Engineer: The target is D-ribose pyranase from Streptomyces phaeolivaceus: MSSVNSPTGRQAVPHEPGTGGPPKGRLLHAELAALVADLRHGDTVCVGDAGAGTHSKTLIPLDPGVRRIDLGIATGVPLVTDVVDALVRAGDFRAAVVGNFTVEYNQPMHAFLVDHFGEARVTEVQHFPEWYKLRDRARAHIQTGDHSVAANVILVAGPPGPDRHAAGPDRAPGA

The starting minibinder is: SLEELRKLLDDKEMEEIEDIIEKLEKYGDGPEDHEKFYEAMGELFEFLEEVKKRHGRDVVKEVIKEVNEILQ

A model of the two together, with the target as the first chain:
Amino acid sequence: MSSVNSPTGRQAVPHEPGTGGPPKGRLLHAELAALVADLRHGDTVCVGDAGAGTHSKTLIPLDPGVRRIDLGIATGVPLVTDVVDALVRAGDFRAAVVGNFTVEYNQPMHAFLVDHFGEARVTEVQHFPEWYKLRDRARAHIQTGDHSVAANVILVAGPPGPDRHAAGPDRAPGA
Amino acid sequence: SLEELRKLLDDKEMEEIEDIIEKLEKYGDGPEDHEKFYEAMGELFEFLEEVKKRHGRDVVKEVIKEVNEILQ
């Protein structure tokens, strides 16, 4: 799985701030770049397989009101994991939500997500109806060419970095 | 295809999945009856849990693949 790395040669920097995060990247796809720039805390983005959320005759059609961005080029291109990697390098995502079918039937993708976000930040929900309700509330559904079974994930946008003075999730003002 | 599903499922299971697929096709071609489509999806997911109990995860994975192809 593509992990965060930057070139390591010839650097003499003694200490790298923010060493836990992936290297920042720039999205070249204008619609994706605009989407990521517009995300706010708690917004979600769904990244789905090649058949997910398309027109009629998909397993569960996407609600027509949900913005759809189709990145599918060919079978297996891009993979959901390719798109997730690009998104997390370009924006702040704190967590992932998957359906239990992904955990059960697409263990390599589940492992990829756990490796990136940590087990505590990958939430499993019942695939029907919970997953699909969450998918339809996303700011956008990004469709890929990934044909593996249940290759779907919802990414949760986080605030810009954790609060330096807070130990847990953000609280209401005055905490 | 239905023929591939028949290789995976027994006769009772085939009757159930054919009924579910018929409902999904009937209610899935447009916005006309979202609630009935959701009910049919619920039936599908319950069916898949029963298939998992009787035949295991690998069979469910193949059934999902075939159902997706039929509904396309």
């Amino acid at each position: 799985m593509s992990s965060v790395n930057s070139p390591t040669g010839r650097q003499a920097v003694p200490h790298e701030p923010g060493t836990g995060g992936p290297p920042k990247g720039r999205l070249l796809h204008a619609e994706l770049a605009a989407l990521v720039a517009d995300l706010r805390h708690g917004d979600t983005v769904c990244v789905g397989d090649a058949g997910a959320g398309t027109h009629s005759k998909t397993l569960i059609p996407l609600d027509p009101g949900v913005r759809r961005i189709d990145l599918g080029i060919a079978t297996g291109v891009p993979l959901v994991t390719d798109v997730v990697d690009a998104l997390v390098r370009a924006g702040d995502f704190r967590a992932a939500v998957v359906g239990n079918f992904t955990v059960e039937y697409n263990q390599p993708m589940h492992a990829f997500l756990v490796d990136h976000f940590g087990e505590a930040r990958v939430t499993e929900v019942q695939h029907f109806p919970e997953w699909y309700k969450l998918r339809d509330r996303a700011r956008a559904h990004i469709q890929t060419g990934d044909h593996s079974v249940a290759a779907n994930v919802i990414l949760v946008a986080g605030p810009p970095g954790p609060d330096r003075h807070a130990a847990g999730p953000d609280r209401a003002p005055g905490a | 295809s239905l023929e591939e599903l028949r290789k995976l499922l027994d006769d009772k299971e085939m009757e159930e999945i054919e009924d579910i697929i018929e409902k999904l096709e009937k209610y899935g071609d447009g916005p006309e009856d979202h609630e009935k489509f959701y009910e049919a999806m619920g039936e599908l997911f319950e069916f898949l849990e029963e298939v998992k109990k009787r035949h295991g995860r690998d069979v469910v994975k193949e059934v999902i693949k075939e159902v997706n192809e039929i509904l396309q």

Analyst: All structures and binding outcomes here are computed predictions, not measurements.

Engineer: The first trial is Phe45→Leu + Ile64→Phe + Leu71→Met. Binder Phe45 rests against target Phe101, His127 and Phe128, Ile64 meets target Phe101, Tyr105 and Val149, and Leu71 grazes target Lys57 and Thr58. Is binding better or worse?

Analyst: Worse, by prediction, with no reliable placement on the target. Reshaping two hydrophobic contacts may spoil the fit, but no single substitution can be blamed.

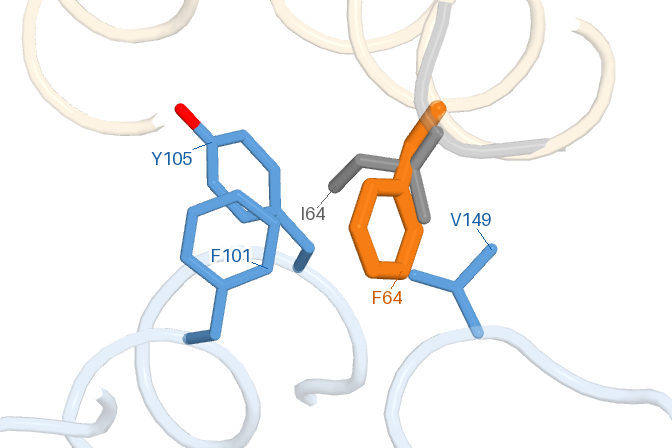
Ile64→Phe near target Phe101, Tyr105 and Val149, with the old side chain gray, the new one orange and target residues blue. Here and below, any dashes link polar atoms that lie close in one sampled model; the description keeps to bonds found in a majority of the models.

Engineer: Binder Glu49, in helix 3, brushes target Asn100 and Phe101. Is Glu49→Asp an improvement?

Analyst: No, predicted binding is about the same, so the starting design remains the current lead. The shorter aspartate makes no lasting contact, suggesting those light touches contribute little.

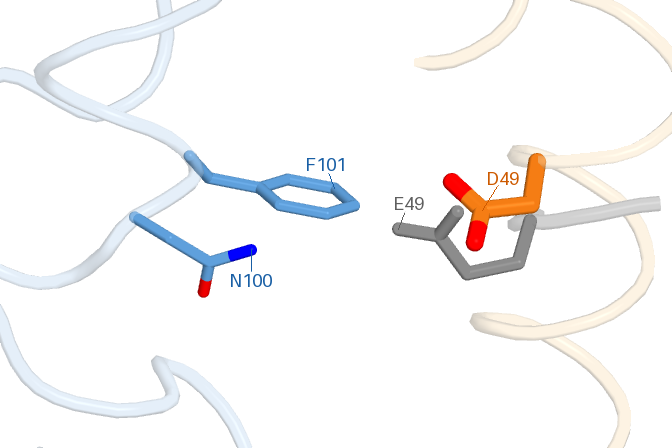
Glu49→Asp beside target Asn100 and Phe101.

Engineer: Binder Lys61, in helix 4, lies against target Val149. Does binding get worse or better with Lys61→Trp?

Analyst: Most likely worse, as modelled. No dependable pose emerges; perhaps a rigid indole cannot fit where the flexible lysine does.

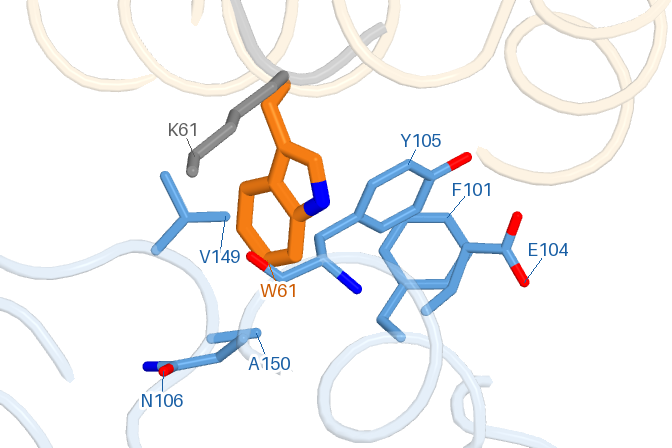
Lys61→Trp, overlaid on the earlier design's pose, near target Phe101, Tyr105 and Val149.

Engineer: Binder Met41, in helix 3, contacts target Ile60 and Phe128. True or false: Met41→Leu strengthens binding.

Analyst: True, predicted binding improves, making this the current lead. Leu41 sits against target Phe128 and Tyr132, and binder Tyr38 also reaches Tyr132. The compact, branched side chain may seat the helix better against these rings.

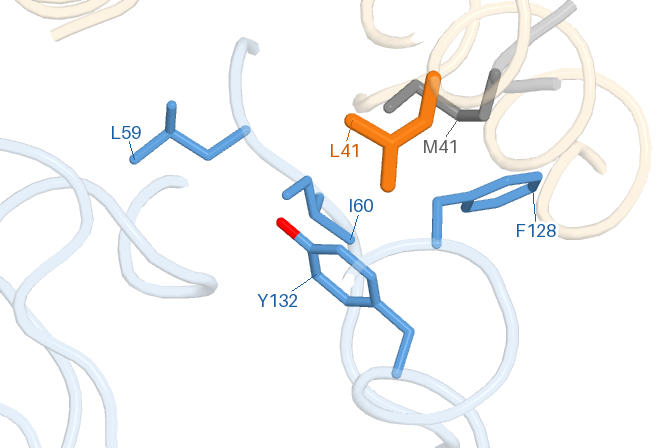
Met41→Leu with target Ile60, Phe128 and Tyr132.

Engineer: Binder loop residue Asp29 contacts target Lys57, Phe37 skims target Thr58, and Leu71 has no steady partner. What is the impact of Asp29→Met + Phe37→Ile + Leu71→Met?

Analyst: Negative, the prediction suggests. Met29 grazes target Ser56, Ile37 meets target Pro61, and Met71 meets target Thr58. Binder Tyr38 and Leu41 both lose target Tyr132, which may outweigh the new loop contacts.

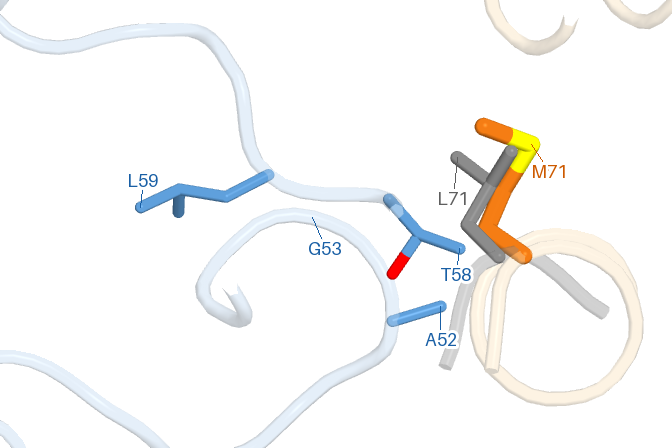
Leu71→Met near target Thr58 and Leu59.

Engineer: Does Phe37→Trp, replacing the helix 3 ring that skims target Thr58, make the binder stick better?

Analyst: Yes, modelled binding improves, and Trp37 joins Leu41 in the current lead. It contacts target Ile60 and Tyr132, while binder Tyr38 gains a hydrogen bond to the Tyr132 backbone. The larger ring probably bridges the target's loop and helix.

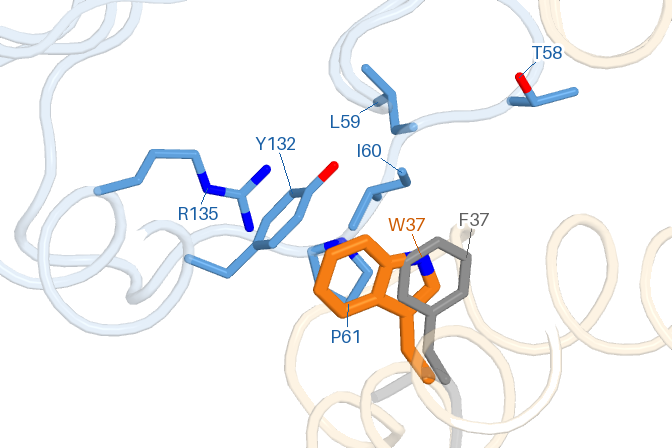
Phe37→Trp among target Thr58, Ile60 and Tyr132.

Engineer: Binder Pro31, in a loop, just reaches target Pro61. Does Pro31→Ile bind better or worse than the current lead?

Analyst: Worse; computed binding drops. Ile31 has no stable target contact. So small a contact change explains little, though proline's rigidity may support the loop.

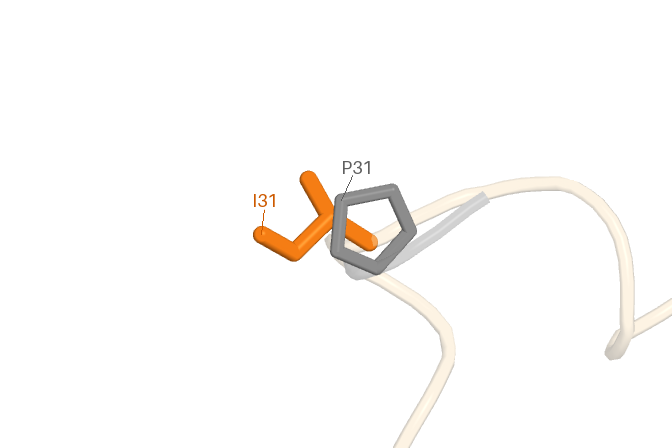
Pro31→Ile, with the old binder overlaid on the new pose and no target residue close enough to draw.

Engineer: Binder Lys52, in helix 3, forms a salt bridge with target Glu104. Is Lys52→Pro an improvement?

Analyst: No, a large predicted regression. Pro52 only grazes target Tyr105, and the pose shifts. Binder Leu41 gains target Ile60 and binder Glu49 gains target Asn100 and Phe101, but binder Trp37 and Tyr38 lose target Tyr132. Proline removes the salt bridge and probably distorts the helix.

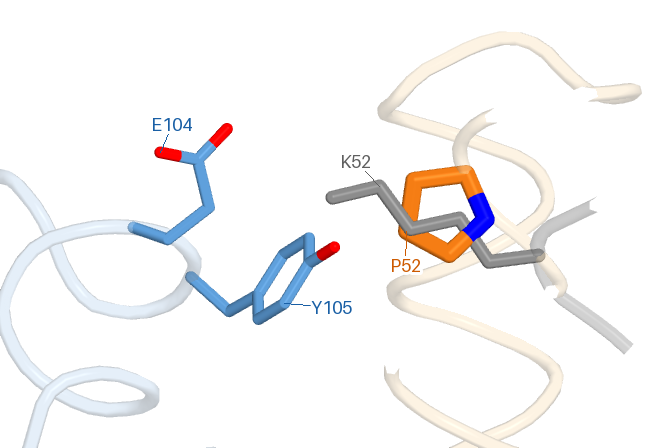
Lys52→Pro beside target Glu104 and Tyr105.

Engineer: Binder Glu25 has no steady partner, Leu41 contacts target Phe128 and Tyr132, and Gln72 hydrogen-bonds to target His147 and, through its backbone, target His55. Which way does binding go with Glu25→Leu + Leu41→Met + Gln72→Ser?

Analyst: It is expected to be far worse, with no trustworthy pose. Undoing the favorable leucine plausibly contributes, as might shortening Gln72, but this trial cannot separate the effects.

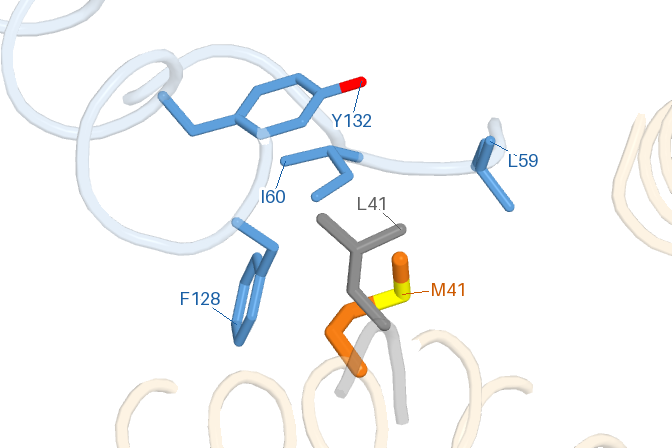
Leu41→Met near target Ile60, Phe128 and Tyr132.

Engineer: Binder Val60 leans on target Tyr105, Leu71 brushes target His55 and Thr58, and Glu25 remains unpartnered. True or false: Glu25→Asn + Val60→Leu + Leu71→Val strengthens binding.

Analyst: False; predicted binding is much weaker, and the binder cannot be placed reliably. Leucine might crowd target Tyr105, though either other substitution could be responsible.

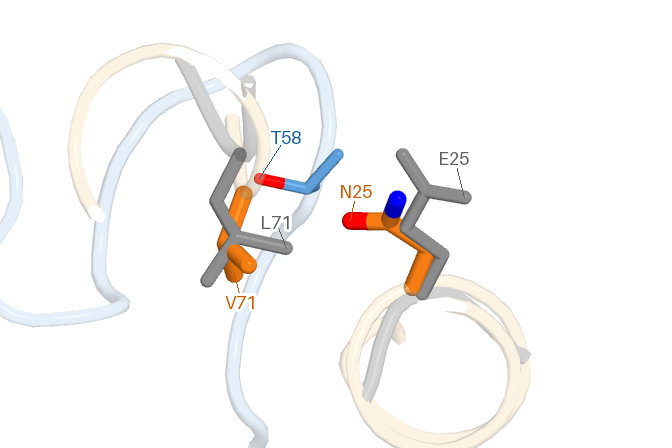
Leu71→Val and Glu25→Asn, overlaid on the earlier design's pose, with target Thr58.

Engineer: Binder Phe45, in helix 3, now nestles among target Phe101, His127, Phe128 and Tyr132. How would you describe the impact of Phe45→Leu alone?

Analyst: Strongly negative in the prediction, with no convincing pose. Leucine is still hydrophobic, but may lack the reach or flat face this aromatic patch needs.

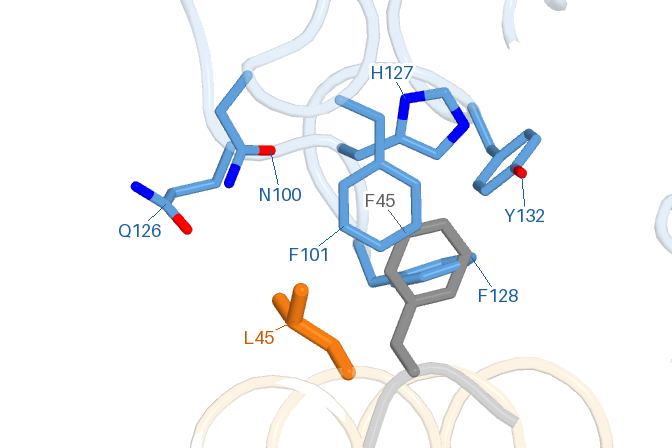
Phe45→Leu among target Phe101, His127, Phe128 and Tyr132.

Engineer: Does Lys52→Arg, at the salt bridge to target Glu104, make the binder stick better?

Analyst: No, modelled binding is far worse, and the placement is uncertain. Arginine keeps the positive charge, so charge alone seems insufficient. Lysine's slimmer shape may matter, but there are no contacts to confirm that.

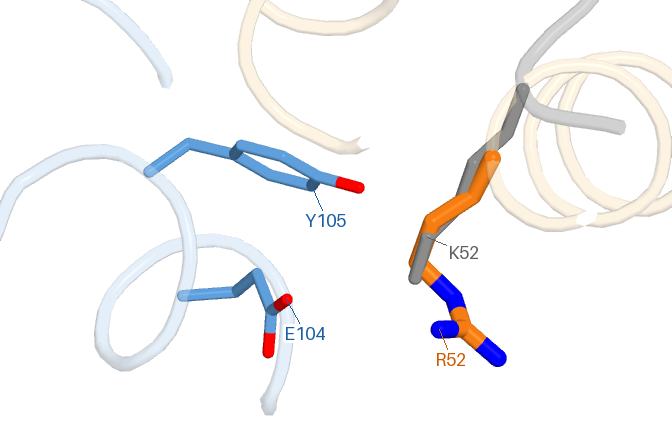
Lys52→Arg beside target Glu104 and Tyr105.

Engineer: Phe45→Arg replaces the binder ring contacting target Phe101, His127, Phe128 and Tyr132. Is it better or worse than the current lead?

Analyst: Better; predicted binding improves, and Arg45 is carried forward. It lies against target Gln126 and Phe128 in a shifted pose. Binder Glu25 meets target Leu59, Trp37 hydrogen-bonds to that leucine's backbone, and Leu41 gains target Pro129. Binder Tyr38 loses target Phe128 and its hydrogen bond to Tyr132, while Val60 leaves target Tyr105. Like phenylalanine, arginine offers reach and a flat group that can lie against rings, which may explain why both outperform leucine.

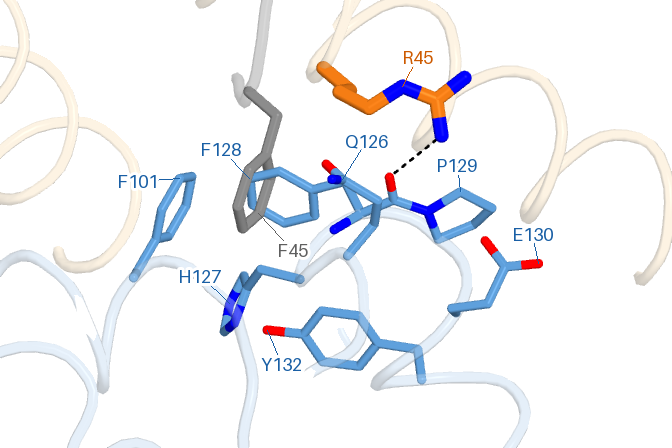
Phe45→Arg near target Phe101, Gln126, Phe128 and Pro129.

Engineer: Binder Met14 and His55 have no steady target contacts, while Lys65, in helix 4, touches target Val149. Is Met14→Leu + His55→Lys + Lys65→Ile an improvement?

Analyst: Yes, a predicted improvement, and all three enter the current lead. Leu14 and Lys55 remain unpartnered, and Ile65 keeps target Val149. The pose shifts: binder Pro31 and His34 gain target Ile60, and His34 hydrogen-bonds to target Asp136. Binder Glu25 and Trp37 release target Leu59, and Trp37 also leaves target Ile60. Isoleucine may suit the nonpolar valine better, but no substitution earns the credit alone.

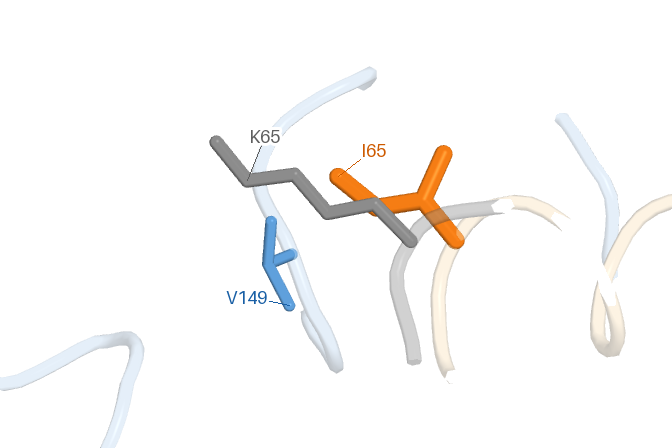
Lys65→Ile beside target Val149.

Engineer: Binder Asn68, in helix 4, lightly touches target Tyr132. Does binding get worse or better with Asn68→Tyr?

Analyst: Most likely worse, as computed. Tyr68 only skims target His127, Phe128 and Tyr132. Binder His34 gains target Leu62, Ile64 gains target Phe128, and Gln72 hydrogen-bonds to the backbone of target Gly51. However, binder Pro31 and His34 lose target Ile60, and Ile64 loses target Tyr105. The bulky ring seems to disturb existing packing without settling in itself.

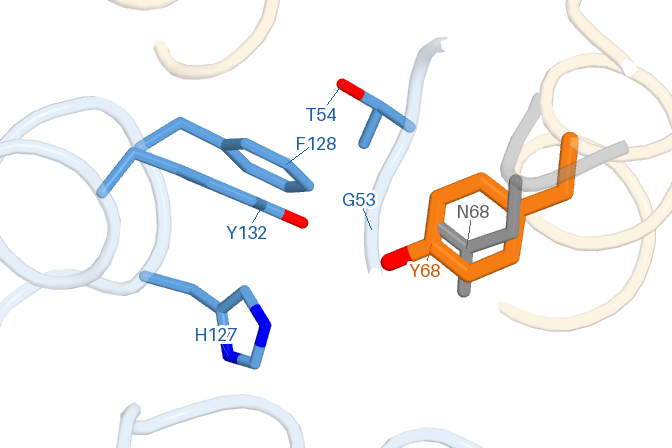
Asn68→Tyr near target His127, Phe128 and Tyr132.

Engineer: Which design is best overall?

Analyst: The one carrying Met14→Leu + Phe37→Trp + Met41→Leu + Phe45→Arg + His55→Lys + Lys65→Ile, predicted to bind far better than the start, with a confidently modelled interface: SLEELRKLLDDKELEEIEDIIEKLEKYGDGPEDHEKWYEALGELREFLEEVKKRKGRDVVKEVIIEVNEILQ

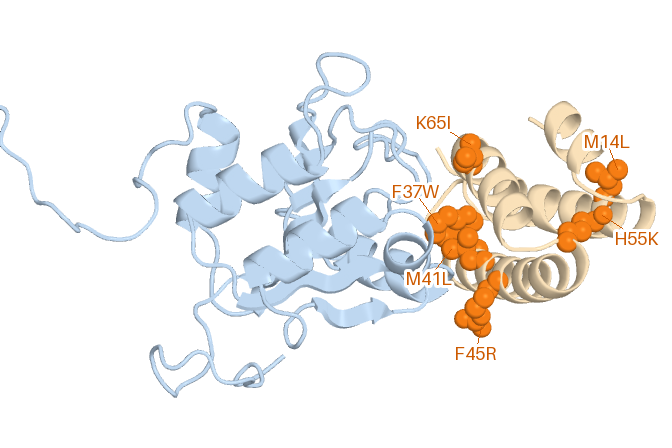
The whole final complex, with the target pale blue, the binder pale orange and side chains that differ from the start as orange spheres.

Engineer: What does this target want from a binder?

Analyst: The predictions favor two helices covering its aromatic residues, supported by polar contacts. On binder helix 3, that means a large ring at 37 for target Thr58 and Tyr132, leucine at 41 for target Phe128, Pro129 and Tyr132, and long, flat-tipped arginine at 45, which contacts target Phe128 and hydrogen-bonds to its backbone. Binder His34 and Tyr38 supply hydrogen bonds to target Asp136.

Around target Phe101, Tyr105 and Val149, they favor the binder's aliphatic Leu48, Val60, Ile64 and Ile65 and its flexible Lys61, with binder Lys52 and Arg57 forming salt bridges to target Glu104.

They argue against leucine at binder position 45, proline or arginine at 52, isoleucine for the loop proline at 31, and the added bulk of tryptophan at 61 or tyrosine at 68.